Designing a small binder for a Cellvibrionales peptidyl-prolyl cis-trans isomerase

A phenylalanine flanked by two arginines marks one strand of the target, a peptidyl-prolyl cis-trans isomerase from Cellvibrionales, possibly a single domain of that protein. An 89-residue minibinder lays a short strand alongside it and rests two helices on the neighbouring surface. Every structure here is computed, and every rise, fall or standstill in affinity is a prediction rather than a measurement.

Target sequence: MVICQNSAVSFQYTLTDEKGKEIGSSPEDHPLEYIHGLGKIIPGLERALEGKKVGDEVLVTVEPKDAYGEKFDHLINEVPRANFGENEKDLKVGRRFQANTDKGTVTVDIIALTDETVTVDGNHPLAGKTLTFDVKILEVREATKEEIESCSEEEDIKTKH

Starting binder: QKLKSKFNFKLLDQSPKEFKAILKEAERIIGKSKNKAGVRLLRNLLYFLESEVDKNLKNNIDFKDDSFKYLQYQIYEFLFFLQKRFKKQ

Folding the sequences together gives this model.
């Protein structure tokens, strides 16, 4: 069986950045599982796995447009330290905060600090990065109707009409 | 510009220990689902994330490390999905 639309796929992966640094990897005993063709993994990886089968090893390098997107300068902002209130004591480069905006809640990363200001970054942590996936396909099967429906976001029918 | 004038910031749980507690709560929420077959993939993803958190606890990962940031993002996406799935109105 080859990977196609609505395949339930189990795989192991190692993800590295442009410098070869490991960003993430699946645990040996807990492979990642997804349903193919539903946009549940980044587009570049999903395309590379199409037509592959159990036992295949796939090495794919994905540009930002097909991964976590480009990095946008307008998502980087400098704000007063006082805006953090009680959390000012927790300020450290690399920490993440939930920020309330006029359009809702966003997650920001602290990338710089001064005595008066904090530079925050609302980009995805892998935005603008070219990524390399080393993937091993462990299992391919047809997804059940129930599995596909649970991925389609839908409400829990038993709790809401 | 909106960021400069309107932010009220809340520290997100950042330590692997704090993420472990959050994922235990997620397990409880998934366990309440009456649609047991429909949450199978969510349980698989939960176990994957728990294993990654345990690895980070073992290694005392630096907050600036891209691997830790990636894990944080995965956990927050998972939690946002659970909120939509189990708290829709």

All changes are made in the binder. Each mutant is built on and compared with the template, the best design so far, which is initially the starting binder.

Problem. What does Leu11Phe do in the binder's strand?

Solution. Predicted affinity holds steady, and the template stays. Leu11 packs against target Asp90, Arg95 and Phe97, whereas the phenylalanine finds no lasting partner. Binder Phe9 also loses several contacts, but new ones, including binder Phe7 against target Phe84, may compensate.

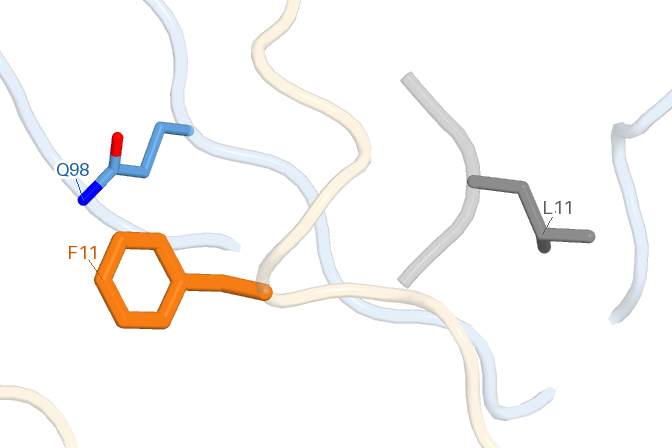
Leu11Phe near target Gln98, with the old binder laid onto the new pose, the old side chain gray, the new one orange and target residues blue. The close-ups each come from a single predicted structure, whose polar contacts are dashed; the text follows the consensus of the predictions, so the two can differ.

Problem. How does Ser67Tyr, in the third helix, fare?

Solution. There is no real shift in predicted affinity, so Ser67 remains. Both side chains lie against target Ile23. Binder Tyr70 loses its own contact with Ile23, suggesting that the new ring merely takes over a neighbour's job.

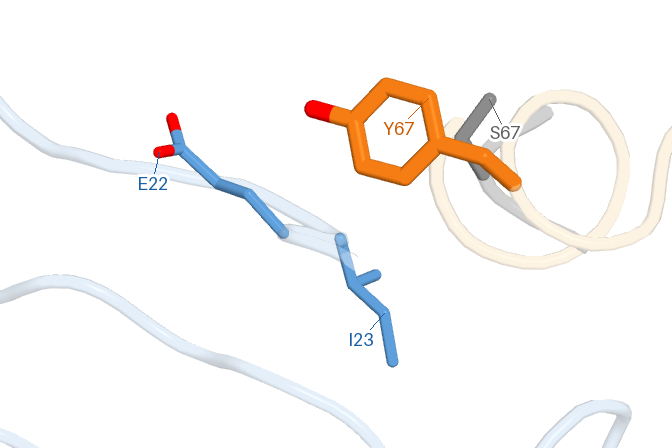
Ser67Tyr beside target Glu22 and Ile23.

Problem. What follows from Glu52Lys, a charge reversal in the second helix?

Solution. Predicted affinity falls sharply, and the mutant is discarded. Glu52 only grazes target Ser25 and Pro27, yet with lysine the complex cannot be modelled reliably. A positive charge may be unwelcome here, but such sparse contacts do not explain the loss.

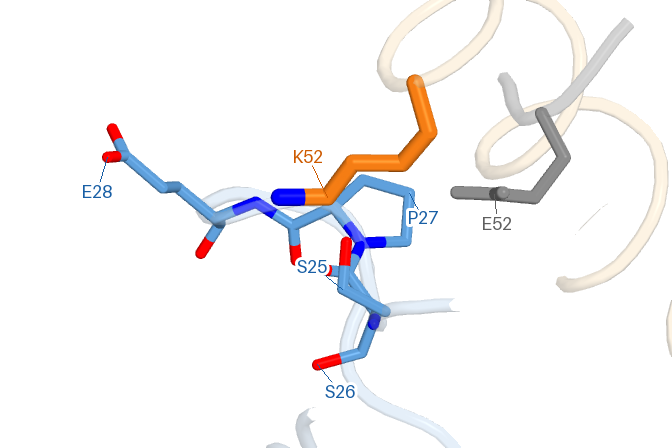
Glu52Lys, laid onto the earlier design's pose, near target Ser25, Ser26, Pro27 and Glu28.

Problem. What happens to the strand with Phe9Leu?

Solution. Predicted affinity is about the same, and Phe9 stays. Its ring nestles among target Val79, Asn83, Phe84, Phe97, Ala99 and Val108. Leucine still reaches Phe84, Phe97 and Ala99 and keeps the backbone hydrogen bond to Asn87, so this largely hydrophobic pocket apparently does not require an aromatic ring.

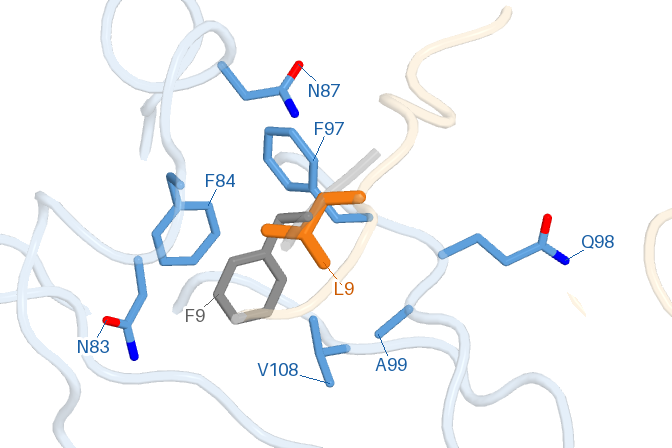
Phe9Leu among target Asn83, Phe84, Asn87, Phe97, Ala99 and Val108.

Problem. What is the effect of Phe7Leu/Gln89Leu, in loops near opposite ends of the binder?

Solution. The pair leaves predicted affinity level and is not adopted. Phe7 skims target Val79, Asn83 and Asn100, while Leu7 settles against Thr101. Position 89 makes no stable contact as either residue.

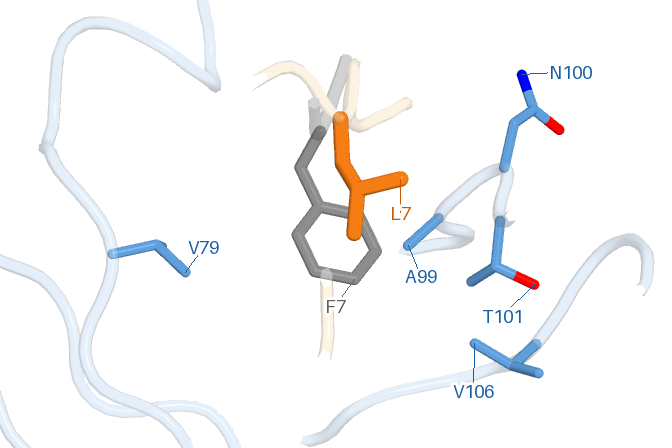
Phe7Leu near target Val79, Ala99, Asn100 and Thr101.

Problem. How does the strand respond to Lys10Glu?

Solution. Predicted affinity hardly moves, and the template is retained. Lysine and glutamate both form a backbone-to-backbone hydrogen bond with target Gln98. Such strand pairing uses main-chain atoms, which probably explains the indifference to charge.

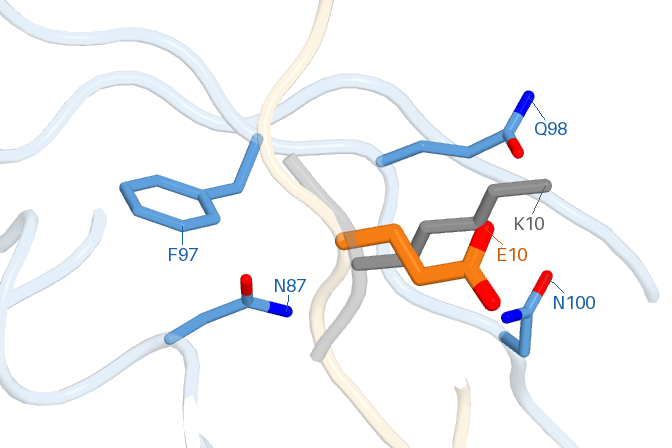
Lys10Glu beside target Asn87, Phe97, Gln98 and Asn100.

Problem. What comes of Asp65Leu, in the loop before the third helix?

Solution. Predicted affinity falls, so Asp65 is kept. Its carboxylate forms a salt bridge with target Lys21, and the mutant has no dependable docked arrangement. Leucine cannot pair with a charge, making the missing bridge the likely cause.

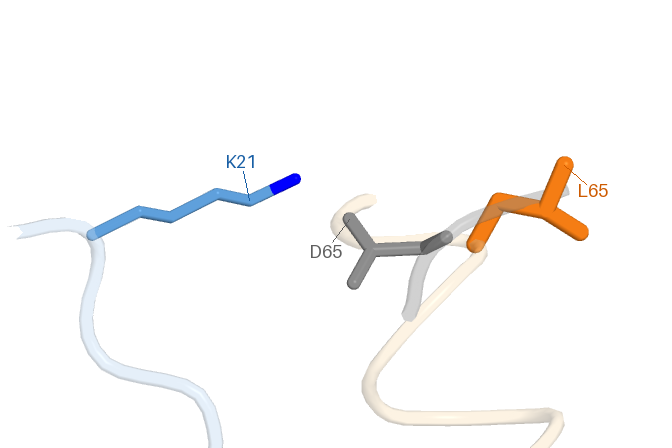
Asp65Leu near target Lys21.

Problem. Where does Lys6Leu/Asn8Ser, at the entrance to the strand, leave the design?

Solution. Predicted affinity is essentially unchanged, and neither change is kept. The original residues only brush the target. Leu6 now packs against target Ala99 and Thr101, while Ser8 and the binder's Phe7 hydrogen-bond to Asn100. The strand pairing extends, but extra contacts need not bring a predicted gain.

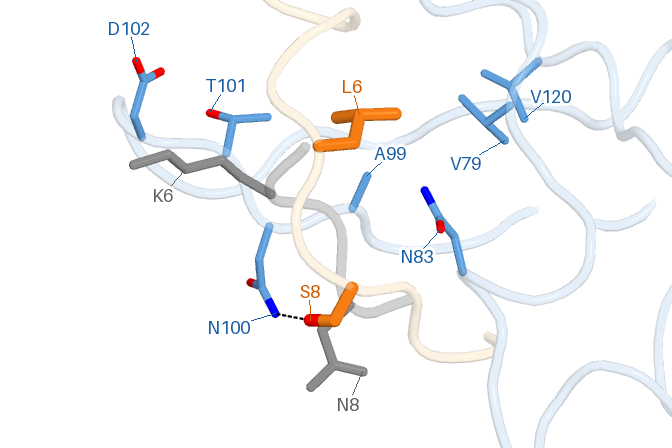
Lys6Leu/Asn8Ser near target Ala99, Asn100, Thr101 and Asp102.

Problem. What results from Lys4Leu/Ser67Leu, in the opening loop and third helix?

Solution. The outcome is a fall in predicted affinity, and the template stands. Lys4 has no regular target partner and Ser67 touches target Ile23, but the mutant's placement is too uncertain to read new contacts. Tyrosine is tolerated at 67, so bulk alone is an unlikely explanation, and neither change can be singled out.

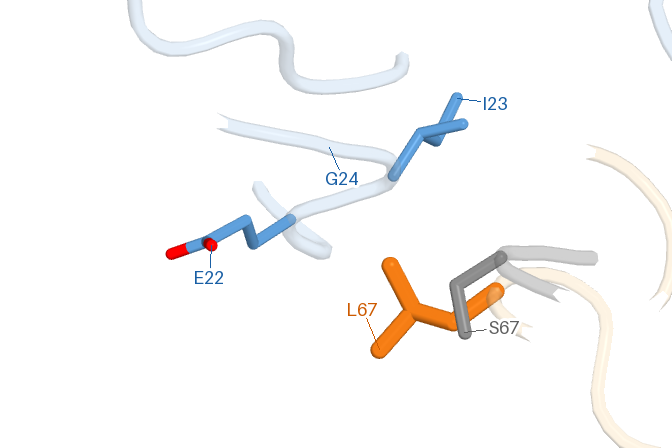
Ser67Leu beside target Glu22, Ile23 and Gly24.

Problem. What does Gln14Lys do in the loop after the strand?

Solution. Predicted affinity falls, and Gln14 stays. The glutamine lies against target Arg95 and Arg96 and hydrogen-bonds to the Arg96 backbone. The mutant yields no trustworthy pose, plausibly because lysine brings a positive charge up to two arginines.

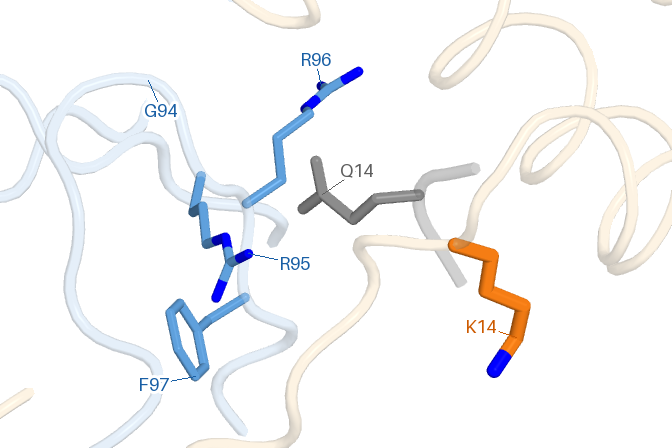
Gln14Lys near target Gly94, Arg95, Arg96 and Phe97.

Problem. How does Phe9Thr/Lys69Glu, spanning the strand and third helix, turn out?

Solution. A steep fall in predicted affinity rules it out. In the template, Phe9 fills the hydrophobic pocket, while Lys69 forms a salt bridge with target Asp109 and packs against Pro125. No reliable complex emerges for the mutant. Small, polar threonine probably underfills the pocket and glutamate would repel Asp109, but their shares of the loss are unknown.

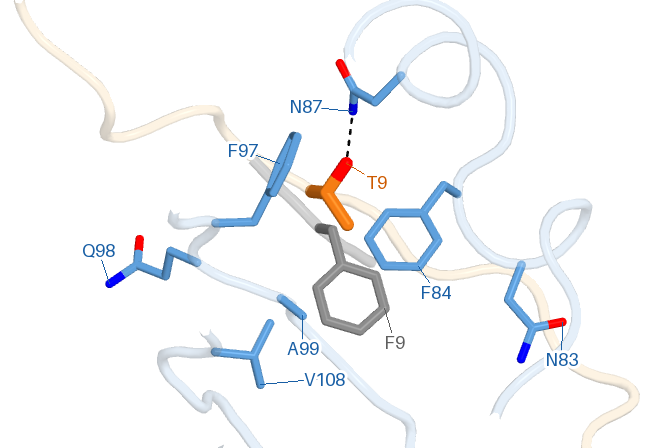
Phe9Thr among target Asn83, Phe84, Phe97, Ala99 and Val108.

Problem. What do the loop changes Lys6Gln/Lys34Arg bring?

Solution. Predicted affinity stays flat, and the template carries on. Either residue at 6 makes only glancing contact with target Asn100, and neither at 34 holds on to the target. Both positions appear peripheral.

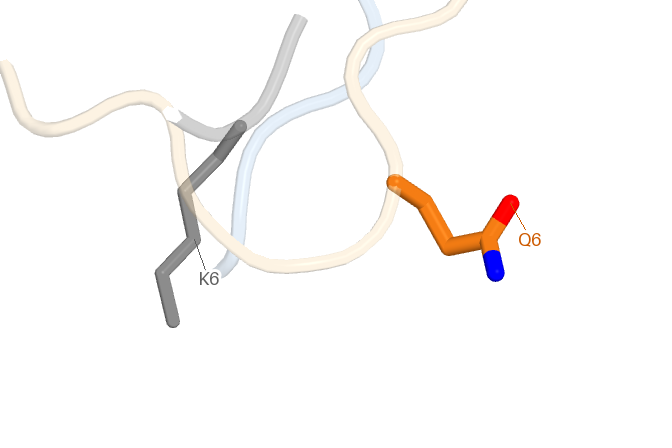
Lys6Gln, with the old binder laid onto the new pose and no target residue close enough to draw.

Problem. What is the effect of Ser51Gly in the second helix?

Solution. Predicted affinity rises, and this mutant becomes the template. Ser51 packs against target Pro27, which glycine scarcely reaches, while binder Lys55 gains a hydrogen bond to the backbone of target Ser25. Glycine usually destabilizes a helix, but removing the side chain may let this one sit better against the target's loop.

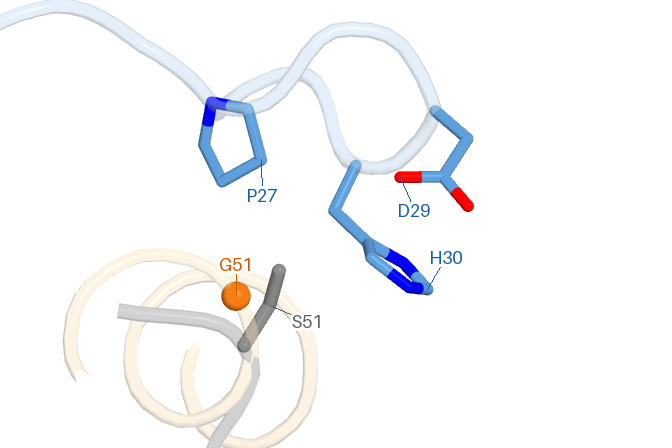
Ser51Gly near target Pro27, Asp29 and His30.

Problem. How does Leu42Arg, earlier in the same helix, fare?

Solution. Predicted affinity falls, so Leu42 remains. The leucine has no steady partner in this template, and arginine only just reaches target Ser150. These contacts leave the result unexplained.

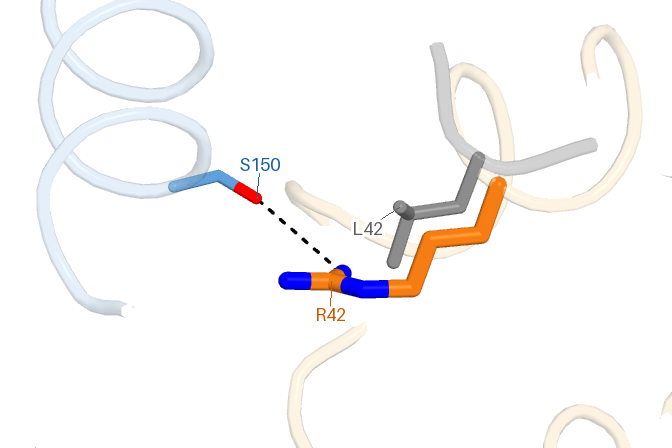
Leu42Arg near target Ser150.

Problem. What happens with Leu45Tyr, one turn along?

Solution. A rise in predicted affinity makes this the new template. Leu45 hardly reaches target Leu32, whereas tyrosine packs against it, suggesting that the longer side chain closes a gap. Other additions may contribute: binder Leu42 meets target Cys151, binder Lys64 meets target Gly94, and binder Arg85 hydrogen-bonds to the backbone of target Glu149.

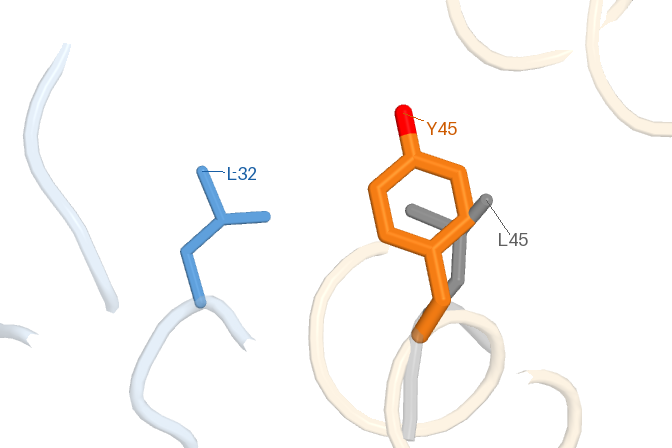
Leu45Tyr beside target Leu32.

Problem. What does Phe48Tyr/Glu52Met do to the second helix?

Solution. Predicted affinity rises, and both changes join the template. Tyr48 preserves the phenylalanine's packing against target Tyr13, Ser26, Pro27 and Leu32, and its hydroxyl allows a new hydrogen bond to Tyr13. Met52 lies against Pro27, as Glu52 has come to do, but offers that ring a nonpolar partner. Either change could be responsible, and the gain comes despite binder Tyr45 losing its packing against Leu32.

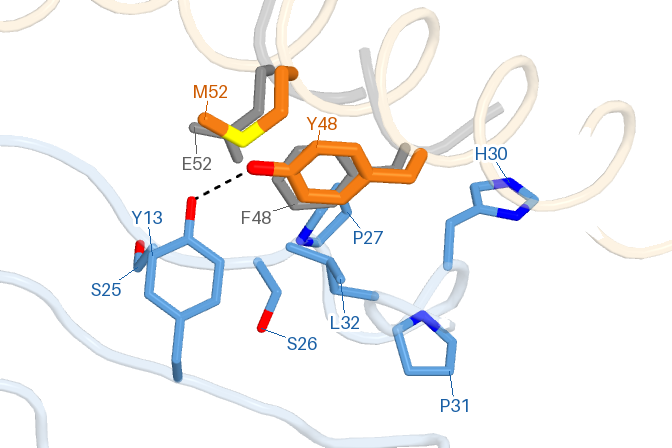
Phe48Tyr/Glu52Met near target Tyr13, Ser25, Ser26, Pro27 and Leu32.

Problem. What follows from Ser5Asn in the opening loop?

Solution. Predicted affinity does not appreciably change, and Ser5 is kept. Neither small polar residue engages the target consistently, so little is at stake at the interface.

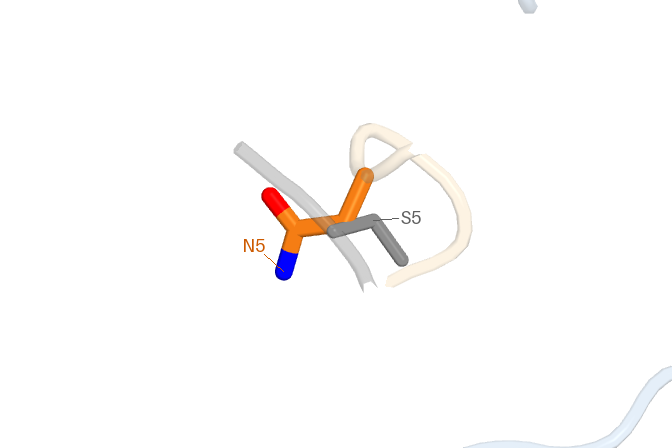
Ser5Asn, with no target residue close enough to draw.

Problem. How does Leu42Glu/Lys69Arg, in the second and third helices, compare?

Solution. Predicted affinity comes out even, leaving the template in place. Arg69 preserves lysine's salt bridge with target Asp109 and its packing against Pro125. Glu42 gives up the leucine's contacts with target Ser150 and Cys151, while binder Gln14 picks up hydrogen bonds to target Arg95 and Arg96. Losses and gains may cancel.

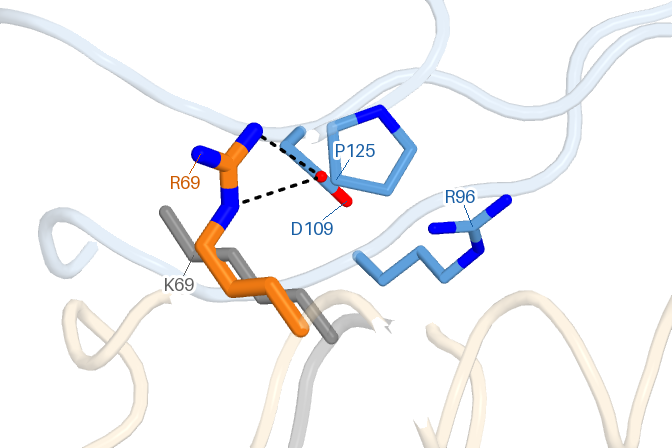
Lys69Arg near target Arg96, Asp109 and Pro125.

The best design overall carries Leu45Tyr/Phe48Tyr/Ser51Gly/Glu52Met, all in the second helix. Its predicted affinity is far above that of the starting binder, and its interface is modelled with confidence.

Final binder: QKLKSKFNFKLLDQSPKEFKAILKEAERIIGKSKNKAGVRLLRNYLYYLEGMVDKNLKNNIDFKDDSFKYLQYQIYEFLFFLQKRFKKQ

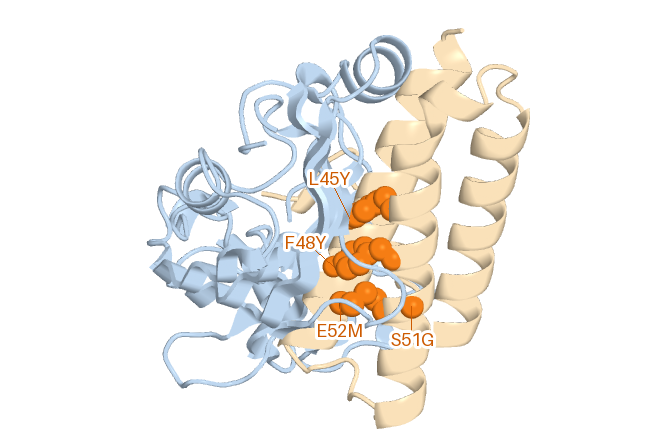
The whole final complex, with the target pale blue, the binder pale orange and side chains that differ from the start shown as orange spheres.

The predictions favor a binder that pairs its backbone with target Arg96 and Gln98 and places a sizeable hydrophobe, phenylalanine or leucine, at position 9 against target Phe84 and Phe97. Along the second helix they favor tyrosine at 45, glycine at 51, and the combination of Tyr48 and Met52, which supplies a hydrogen bond to target Tyr13 and nonpolar packing against Pro27. They also support keeping complementary charges: aspartate at 65 for target Lys21, and lysine or arginine at 69 for target Asp109. Binder Tyr70 and Tyr73 pack around target Tyr68 and His124 respectively, though neither is tested by a change.

The predictions disfavor lysine at 14 or 52, arginine at 42 and leucine at 65, as well as the pairs Phe9Thr/Lys69Glu and Lys4Leu/Ser67Leu. Extra contacts from the loop leading into the strand offer no predicted advantage, and the computed gains come from reshaping the helix that faces target Pro27 and Leu32.